Scientist: The target is a PIN domain-containing protein from a Micrarchaeota archaeon: MRKVLLDTNFLLVPYQFKVDIFTQVEELLEQAHAFIVPSGVIRELENLAKGKGKEGAAARFGIKLIRHHNPEKVESSGNVDDWILSYAKETGAIVATNDRKLRVKLKKNNVKVISLLSRSRVGVV

The starting binder is a nanobody: QVQLQESGGGLVQAGGSLRLSCAASGSSIRDLLVGWYRQAPGKQREFVAISVEEDTIYAGSVKGRFTISRDNAKNTVYLQMNSLEPEDTAVYYCNVYVGSPSYWGQGTQVTVSA

Folding the sequences together gives this model.
Amino acid sequence: MRKVLLDTNFLLVPYQFKVDIFTQVEELLEQAHAFIVPSGVIRELENLAKGKGKEGAAARFGIKLIRHHNPEKVESSGNVDDWILSYAKETGAIVATNDRKLRVKLKKNNVKVISLLSRSRVGVV
Amino acid sequence: QVQLQESGGGLVQAGGSLRLSCAASGSSIRDLLVGWYRQAPGKQREFVAISVEEDTIYAGSVKGRFTISRDNAKNTVYLQMNSLEPEDTAVYYCNVYVGSPSYWGQGTQVTVSA
């Protein structure tokens, strides 16, 4: 079963762009997969959720989606980007992120990356 | 297992309204993530509306015209569609997420004539 690791900025997409990332990833992969959310990502979402603006609203919506999709939660430590890269290299997990710096590092290490490609679609980059 | 059955589709003139229903059986939808999707000929399936807890989001193309709702007593999800346009012509699917995998109905055809 292929694992898909969700980064903070990717979990903001459903509210920000009105895109169902879970269904789109399901269609994109065509096969069984499991979503993973690192504890550092959850903490980042919780901090953003305290804000009053659009980003705070997006984070609160993302937390509700996580609660209902109930992805596997994995304990992470240290710098979130470094941990994500290390985890993906070790496990072969796909990383879903919109962070350009992280994406460059992941691609250099032959990690498959899913990102928002347009205002309405996610895809492999 | 959850089984979903959509109904309420049909032929309607532009500017008209339809109400789609999605009756669920096998499990309660009370606290589940539910949604409506559609697929027009030759296009990819697209999201229409998602309801989770007290929140909803709508695709930009339907915002202000469509409303998702549910009746927990009837174990049914609804999509009220107003101000219909020919571009809304598609097969409409309901979806309920209870973990992996999600459950889909078989779809109901909506056709909007000019």

Numbering runs sequentially along each chain, with no antibody scheme. Where does the binder sit?

Colleague: On a mostly helical face. Its CDR2 covers target F61, K64, R67 and H68, CDR1 and CDR3 approach target H68 and H69, and the framework meets target K18, D20, T23 and R121. All structures and binding effects here are a model's plausible estimates, not measurements.

Scientist: Round 1 is G99R+S100G, in the binder's CDR3. G99 has no lasting contact, and S100 grazes target H33.

Colleague: That is a large predicted gain, and it becomes the parent sequence. The R99 backbone hydrogen-bonds to target N70, and G100 pairs backbone to backbone with target H68. Glycine may let the loop bend closer, though neither edit is tested alone.

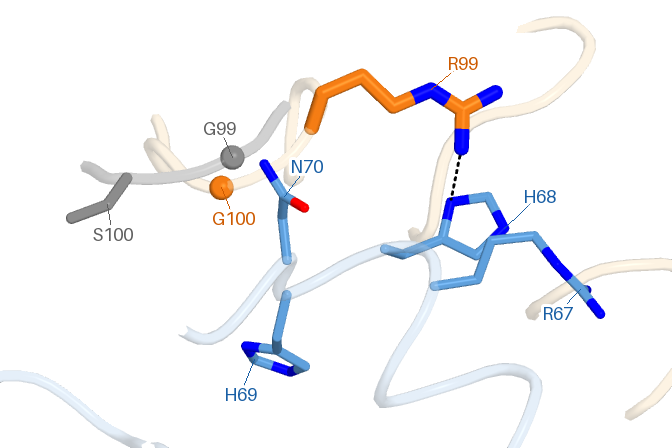
G99R+S100G near target H68 and N70, with old side chains gray, new ones orange and target residues blue. In every panel, a dashed line is a polar contact in that particular model; a bond that most other predictions lack is treated as absent in the text.

Scientist: Next is E53R+R99G. In CDR2, E53 has a salt bridge to target R67 and hydrogen bonds to K64 and H68, while R99 holds target N70.

Colleague: Predicted binding is sharply reduced, and the model cannot place the binder reliably. Arginine at 53 would face positively charged target K64 and R67, so repulsion is plausible. Undoing G99R may also contribute.

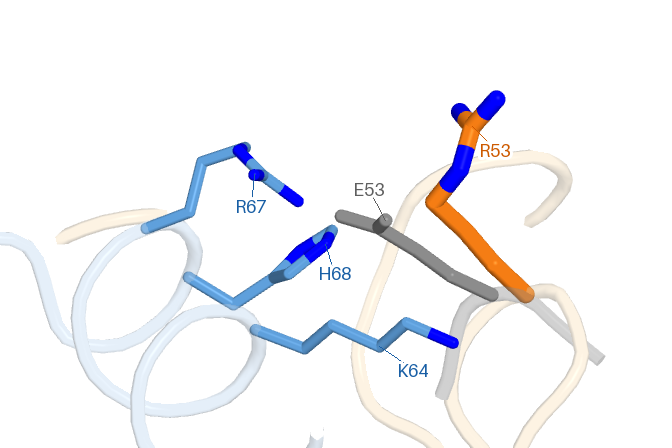
E53R beside target K64, R67 and H68.

Scientist: What about I57L+Y97R? In CDR2, I57 touches target P14, K18 and F61. In CDR3, Y97 rests against target H69.

Colleague: The pair is predicted to strengthen binding and joins the parent sequence. L57 keeps those neighbors and adds target Y15. R97 forms a salt bridge with target E26 and hydrogen-bonds to H69. Either leucine's shape or arginine's long, charged reach could be responsible.

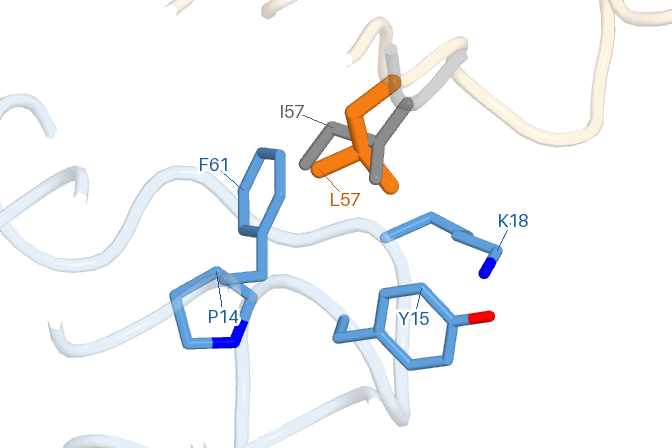
I57L among target P14, Y15, K18 and F61.

Scientist: Round 4 is L33K+L57T. L33, in CDR1, leans on target H68, and L57 occupies the patch around target Y15 and F61.

Colleague: This variant is far less likely to bind, by the model, and no dependable complex emerges. Lysine could bury a charge, and the shorter, polar threonine may leave the patch poorly filled.

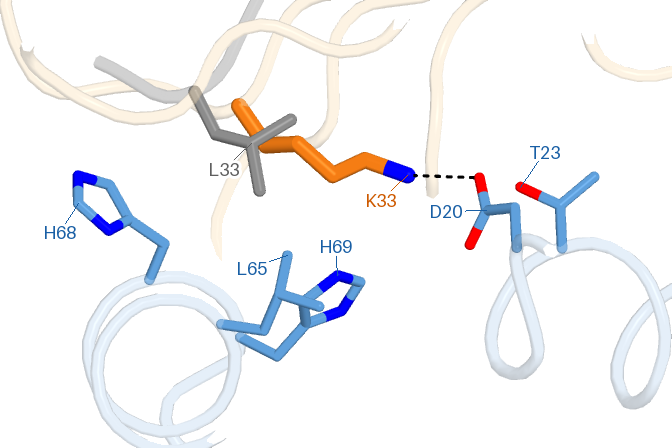
L33K near target L65, H68 and H69.

Scientist: And L33F+G100V? L33 contacts target H68, and G100 bonds to that residue's backbone.

Colleague: A large predicted loss. F33 touches target L65 and H69 instead, V100 finds no stable partner, and binder R97 trades its hydrogen bond with target H69 for bonds to D20 and T23. The added bulk probably displaces the loops.

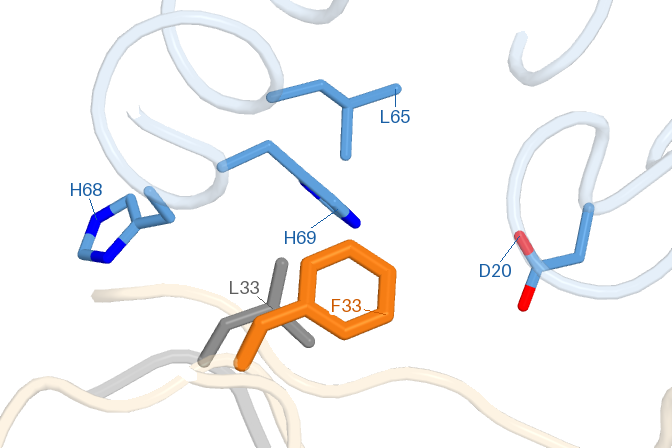
L33F near target L65, H68 and H69.

Scientist: Round 6 is D31N+E54G. In CDR1, D31 only brushes target H68, and in CDR2, E54 has no steady partner.

Colleague: Predicted binding is essentially unchanged, so the parent sequence stays. N31 still brushes target H68, and G54 remains free. These two negative charges seem to contribute little.

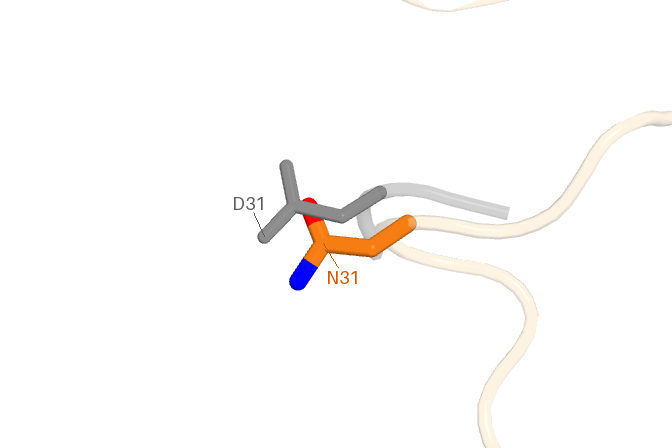
D31N, with no target residue close enough to draw.

Scientist: How does D31G+G100R fare? D31 is marginal, and G100 has its backbone bond to target H68.

Colleague: It is predicted to weaken binding. The G31 backbone bonds to target H68, and R100 reaches target E26, H33 and F35, with a salt bridge to E26. But position 100 leaves H68, and binder E53 loses its backbone bond to target K64. The new contacts may come at the price of a shifted fit.

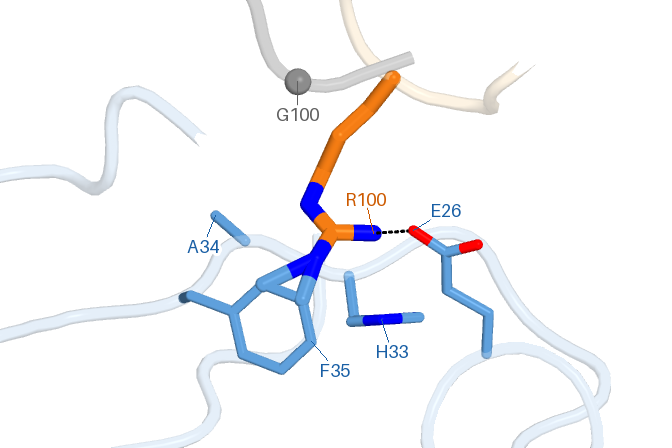
G100R beside target E26, H33 and F35.

Scientist: Next comes D55G+G100S. In CDR2, D55 lies against target F61 and forms a salt bridge with K64. G100 is bonded to target H68.

Colleague: The model predicts a steep drop in binding. G55 hardly reaches either partner, S100 moves to target H33 and F35, and binder L33 leaves target H68. Removing a CDR2 anchor while redirecting CDR3 probably loosens both loops.

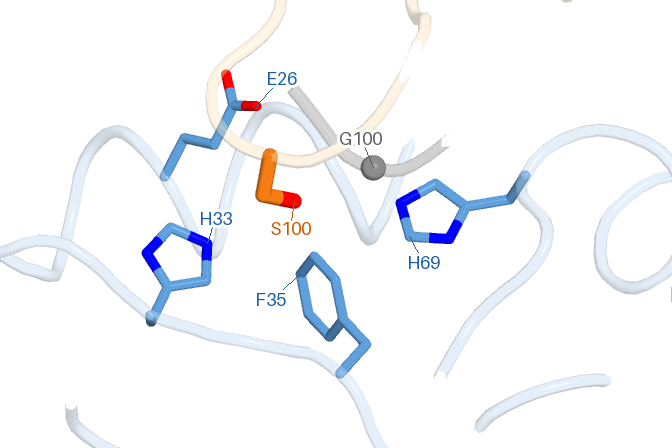
G100S near target E26, H33, F35 and H69.

Scientist: Round 9 is L33N+R97K. L33 sits against target H68, and R97 links target E26 and H69.

Colleague: These edits are predicted to impair binding severely. N33 hydrogen-bonds to the backbone of target L65, and K97 turns to target D20, F22 and T23. Binder V52 and G100 both lose target H68. Lysine keeps the charge but lacks arginine's broad hydrogen-bonding tip, and asparagine gives up a hydrophobic contact, so either could be responsible.

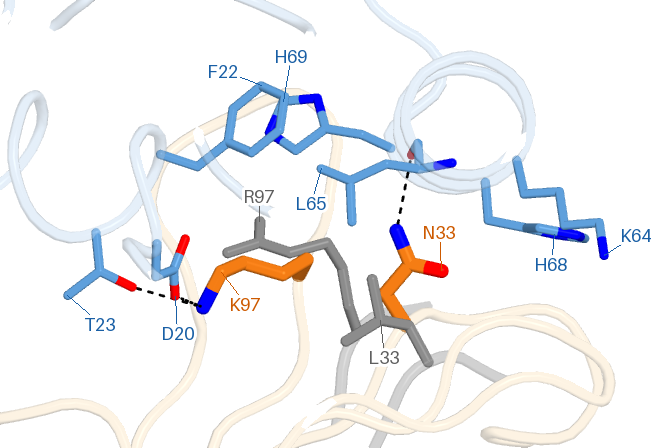
L33N+R97K near target D20, F22, T23, L65 and H68.

Scientist: What of L32P+I50V? L32, in CDR1, skims target H68, and I50, in CDR2, skims target D20.

Colleague: Predicted binding is reduced. P32 still skims target H68, V50 just reaches F61, and binder F47 loses target D20. Such small changes explain little, though proline might constrain CDR1.

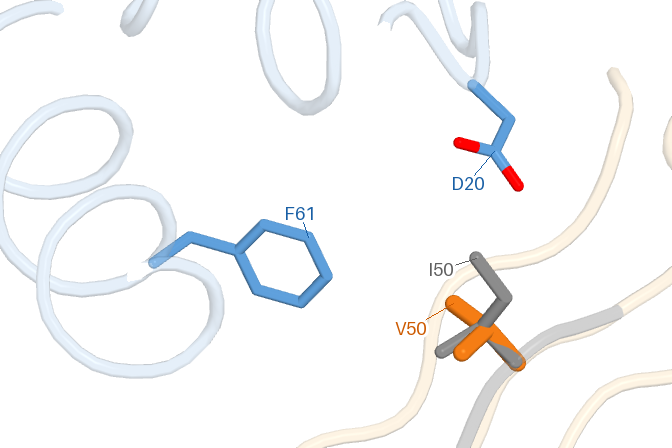
I50V near target D20 and F61.

Scientist: Round 11 is E53K+L57W. E53 engages target K64, R67 and H68, and L57 touches target P14, Y15, K18 and F61.

Colleague: The predicted loss is large, with no trustworthy arrangement of the two chains. Lysine again brings positive charge to a positive patch, and tryptophan may be too big for leucine's place.

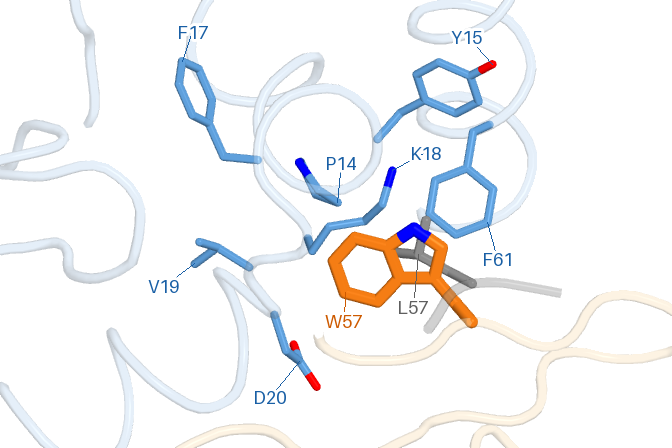
L57W among target P14, Y15, K18 and F61.

Scientist: And L33Y+Y58F? L33 contacts target H68, while Y58, in CDR2, lightly touches target K18.

Colleague: By the model, that variant is less likely to bind. Y33 spreads across target L65, H68 and H69, and F58 still grazes K18. The contacts don't explain the decline, although both aromatic replacements at 33 appear in losing pairs.

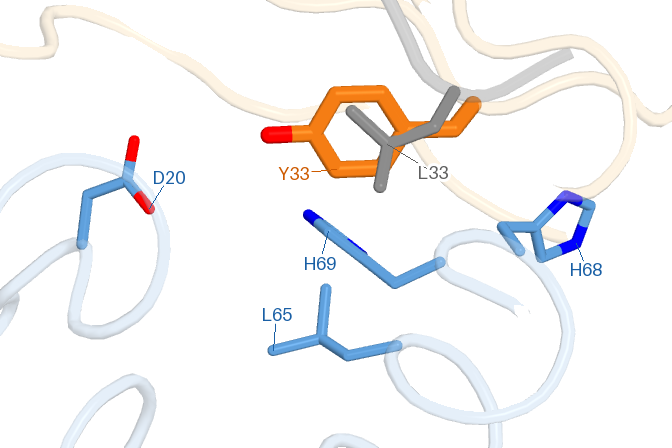
L33Y beside target L65, H68 and H69.

Scientist: Next is E53W+R99H. E53 has its salt bridge to target R67, and R99 now only skirts target H68 and N70.

Colleague: Binding is predicted to weaken greatly, and the binder's position becomes uncertain. Tryptophan adds no positive charge, so losing glutamate's interactions may matter beyond any repulsion. Its bulk, or H99, could also contribute.

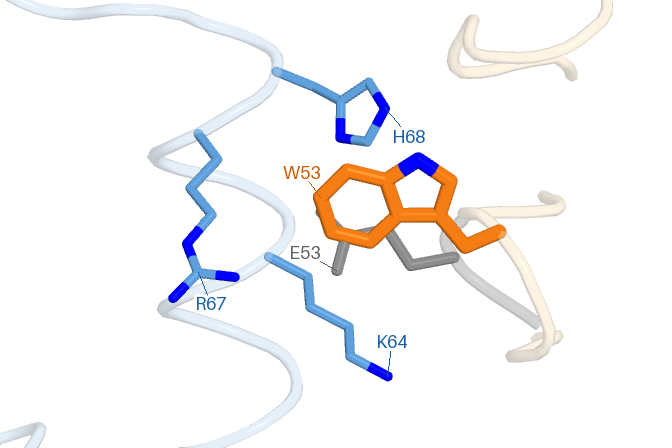
E53W beside target K64, R67 and H68.

Scientist: Round 14 is P101R+S102G, in CDR3. Neither old residue has a steady target contact.

Colleague: This is predicted to improve binding, and it becomes the parent sequence. Neither new residue settles against the target. Binder L33 gains target L65, while G100 loses its backbone bond to target H68, so that bond is apparently dispensable. A more flexible loop might help, but the contacts give no clear cause.

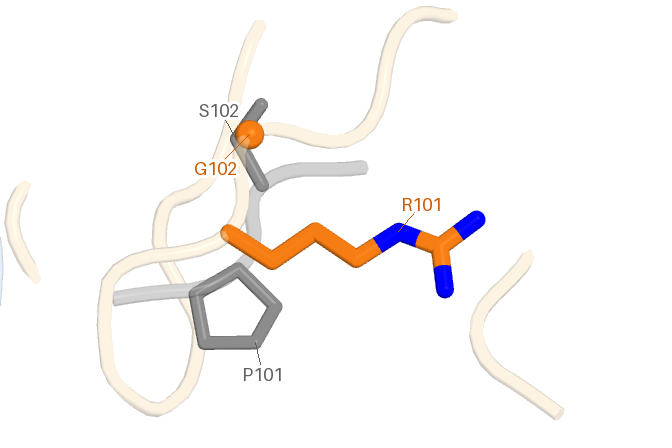
P101R+S102G, with no target residue close enough to draw.

Scientist: What about D55Q+T56M, in CDR2? D55 touches target F61 and pairs with K64, and T56 grazes target F61.

Colleague: The prediction is about level, and the parent sequence is kept. Q55 stays against target F61 and hydrogen-bonds to K64, while M56 has no lasting contact. A neutral polar side chain seems able to stand in for the salt bridge.

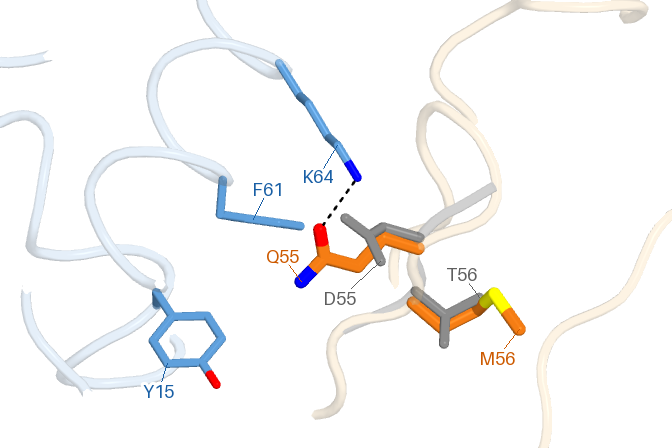
D55Q+T56M near target Y15, F61 and K64.

Scientist: Round 16 is D31Y+I50K. D31 brushes target H68, and I50 now rests on target F61.

Colleague: Predicted binding falls a long way. Y31 remains peripheral, K50 leaves target F61 for a salt bridge with D20, and binder R45 loses its salt bridge to target E27. The new ion pair may not repay burying lysine and giving up a hydrophobic contact.

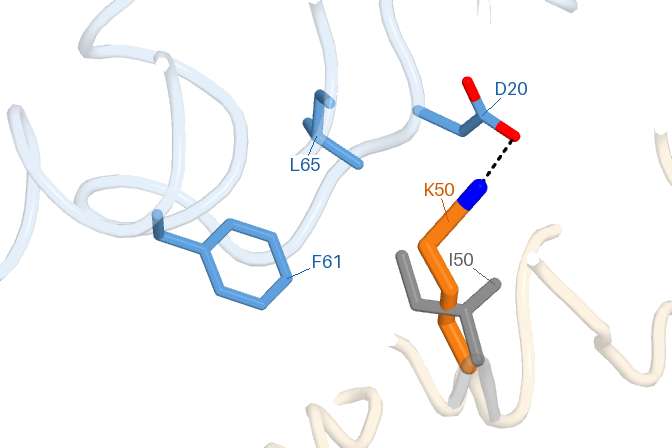
I50K near target D20, F61 and L65.

Scientist: And R99H+G100S? R99 just reaches target N70, and G100 lightly touches target H68, H69 and N70.

Colleague: It is a predicted loss. H99 has no stable contact, S100 still grazes target H69 and N70, and binder I50 picks up target D20. The contacts say little, but every pair that replaces G100 fares worse, suggesting that loop shape matters.

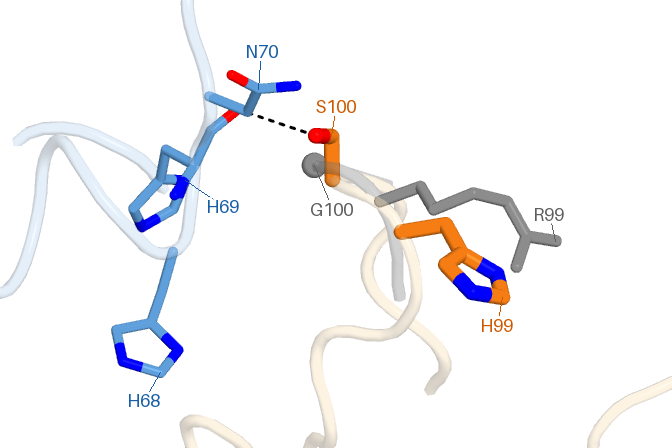
R99H+G100S near target H68, H69 and N70.

Scientist: Which design comes out best overall?

Colleague: The one from round 14, carrying I57L+Y97R+G99R+S100G+P101R+S102G. It shows a large predicted gain over the start, with a confidently modelled interface: QVQLQESGGGLVQAGGSLRLSCAASGSSIRDLLVGWYRQAPGKQREFVAISVEEDTLYAGSVKGRFTISRDNAKNTVYLQMNSLEPEDTAVYYCNVRVRGRGYWGQGTQVTVSA

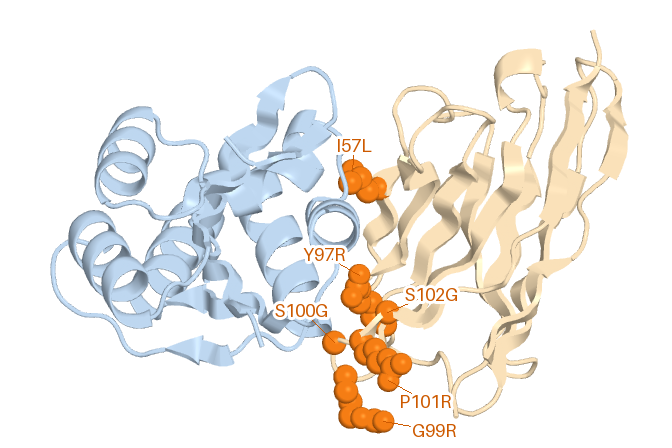
The final complex, with the target pale blue, the binder pale orange and changed side chains as orange spheres.

Scientist: So what does this target want from a binder?

Colleague: The predictions favor glutamate at binder position 53, facing target K64, R67 and H68, and arginine at 97, linking target E26 and H69. Position 55 suits aspartate or glutamine, reaching target F61 and K64. Medium-sized aliphatic side chains, binder L33, I50, V52 and L57, cover target Y15, F61, L65 and H68. In CDR3, R99, G100, R101 and G102 are favored, perhaps for the loop's shape. Framework Y37, Q44, R45, F47 and W104 hold target K18, D20, T23, E27 and R121, though no edit tests them.

The predictions argue against positive charge or bulk at binder 53, polar or aromatic replacements at 33 and 57, lysine at 50 or 97, and replacing glycine at 100. Because every edit comes paired, these preferences for single positions remain inferences.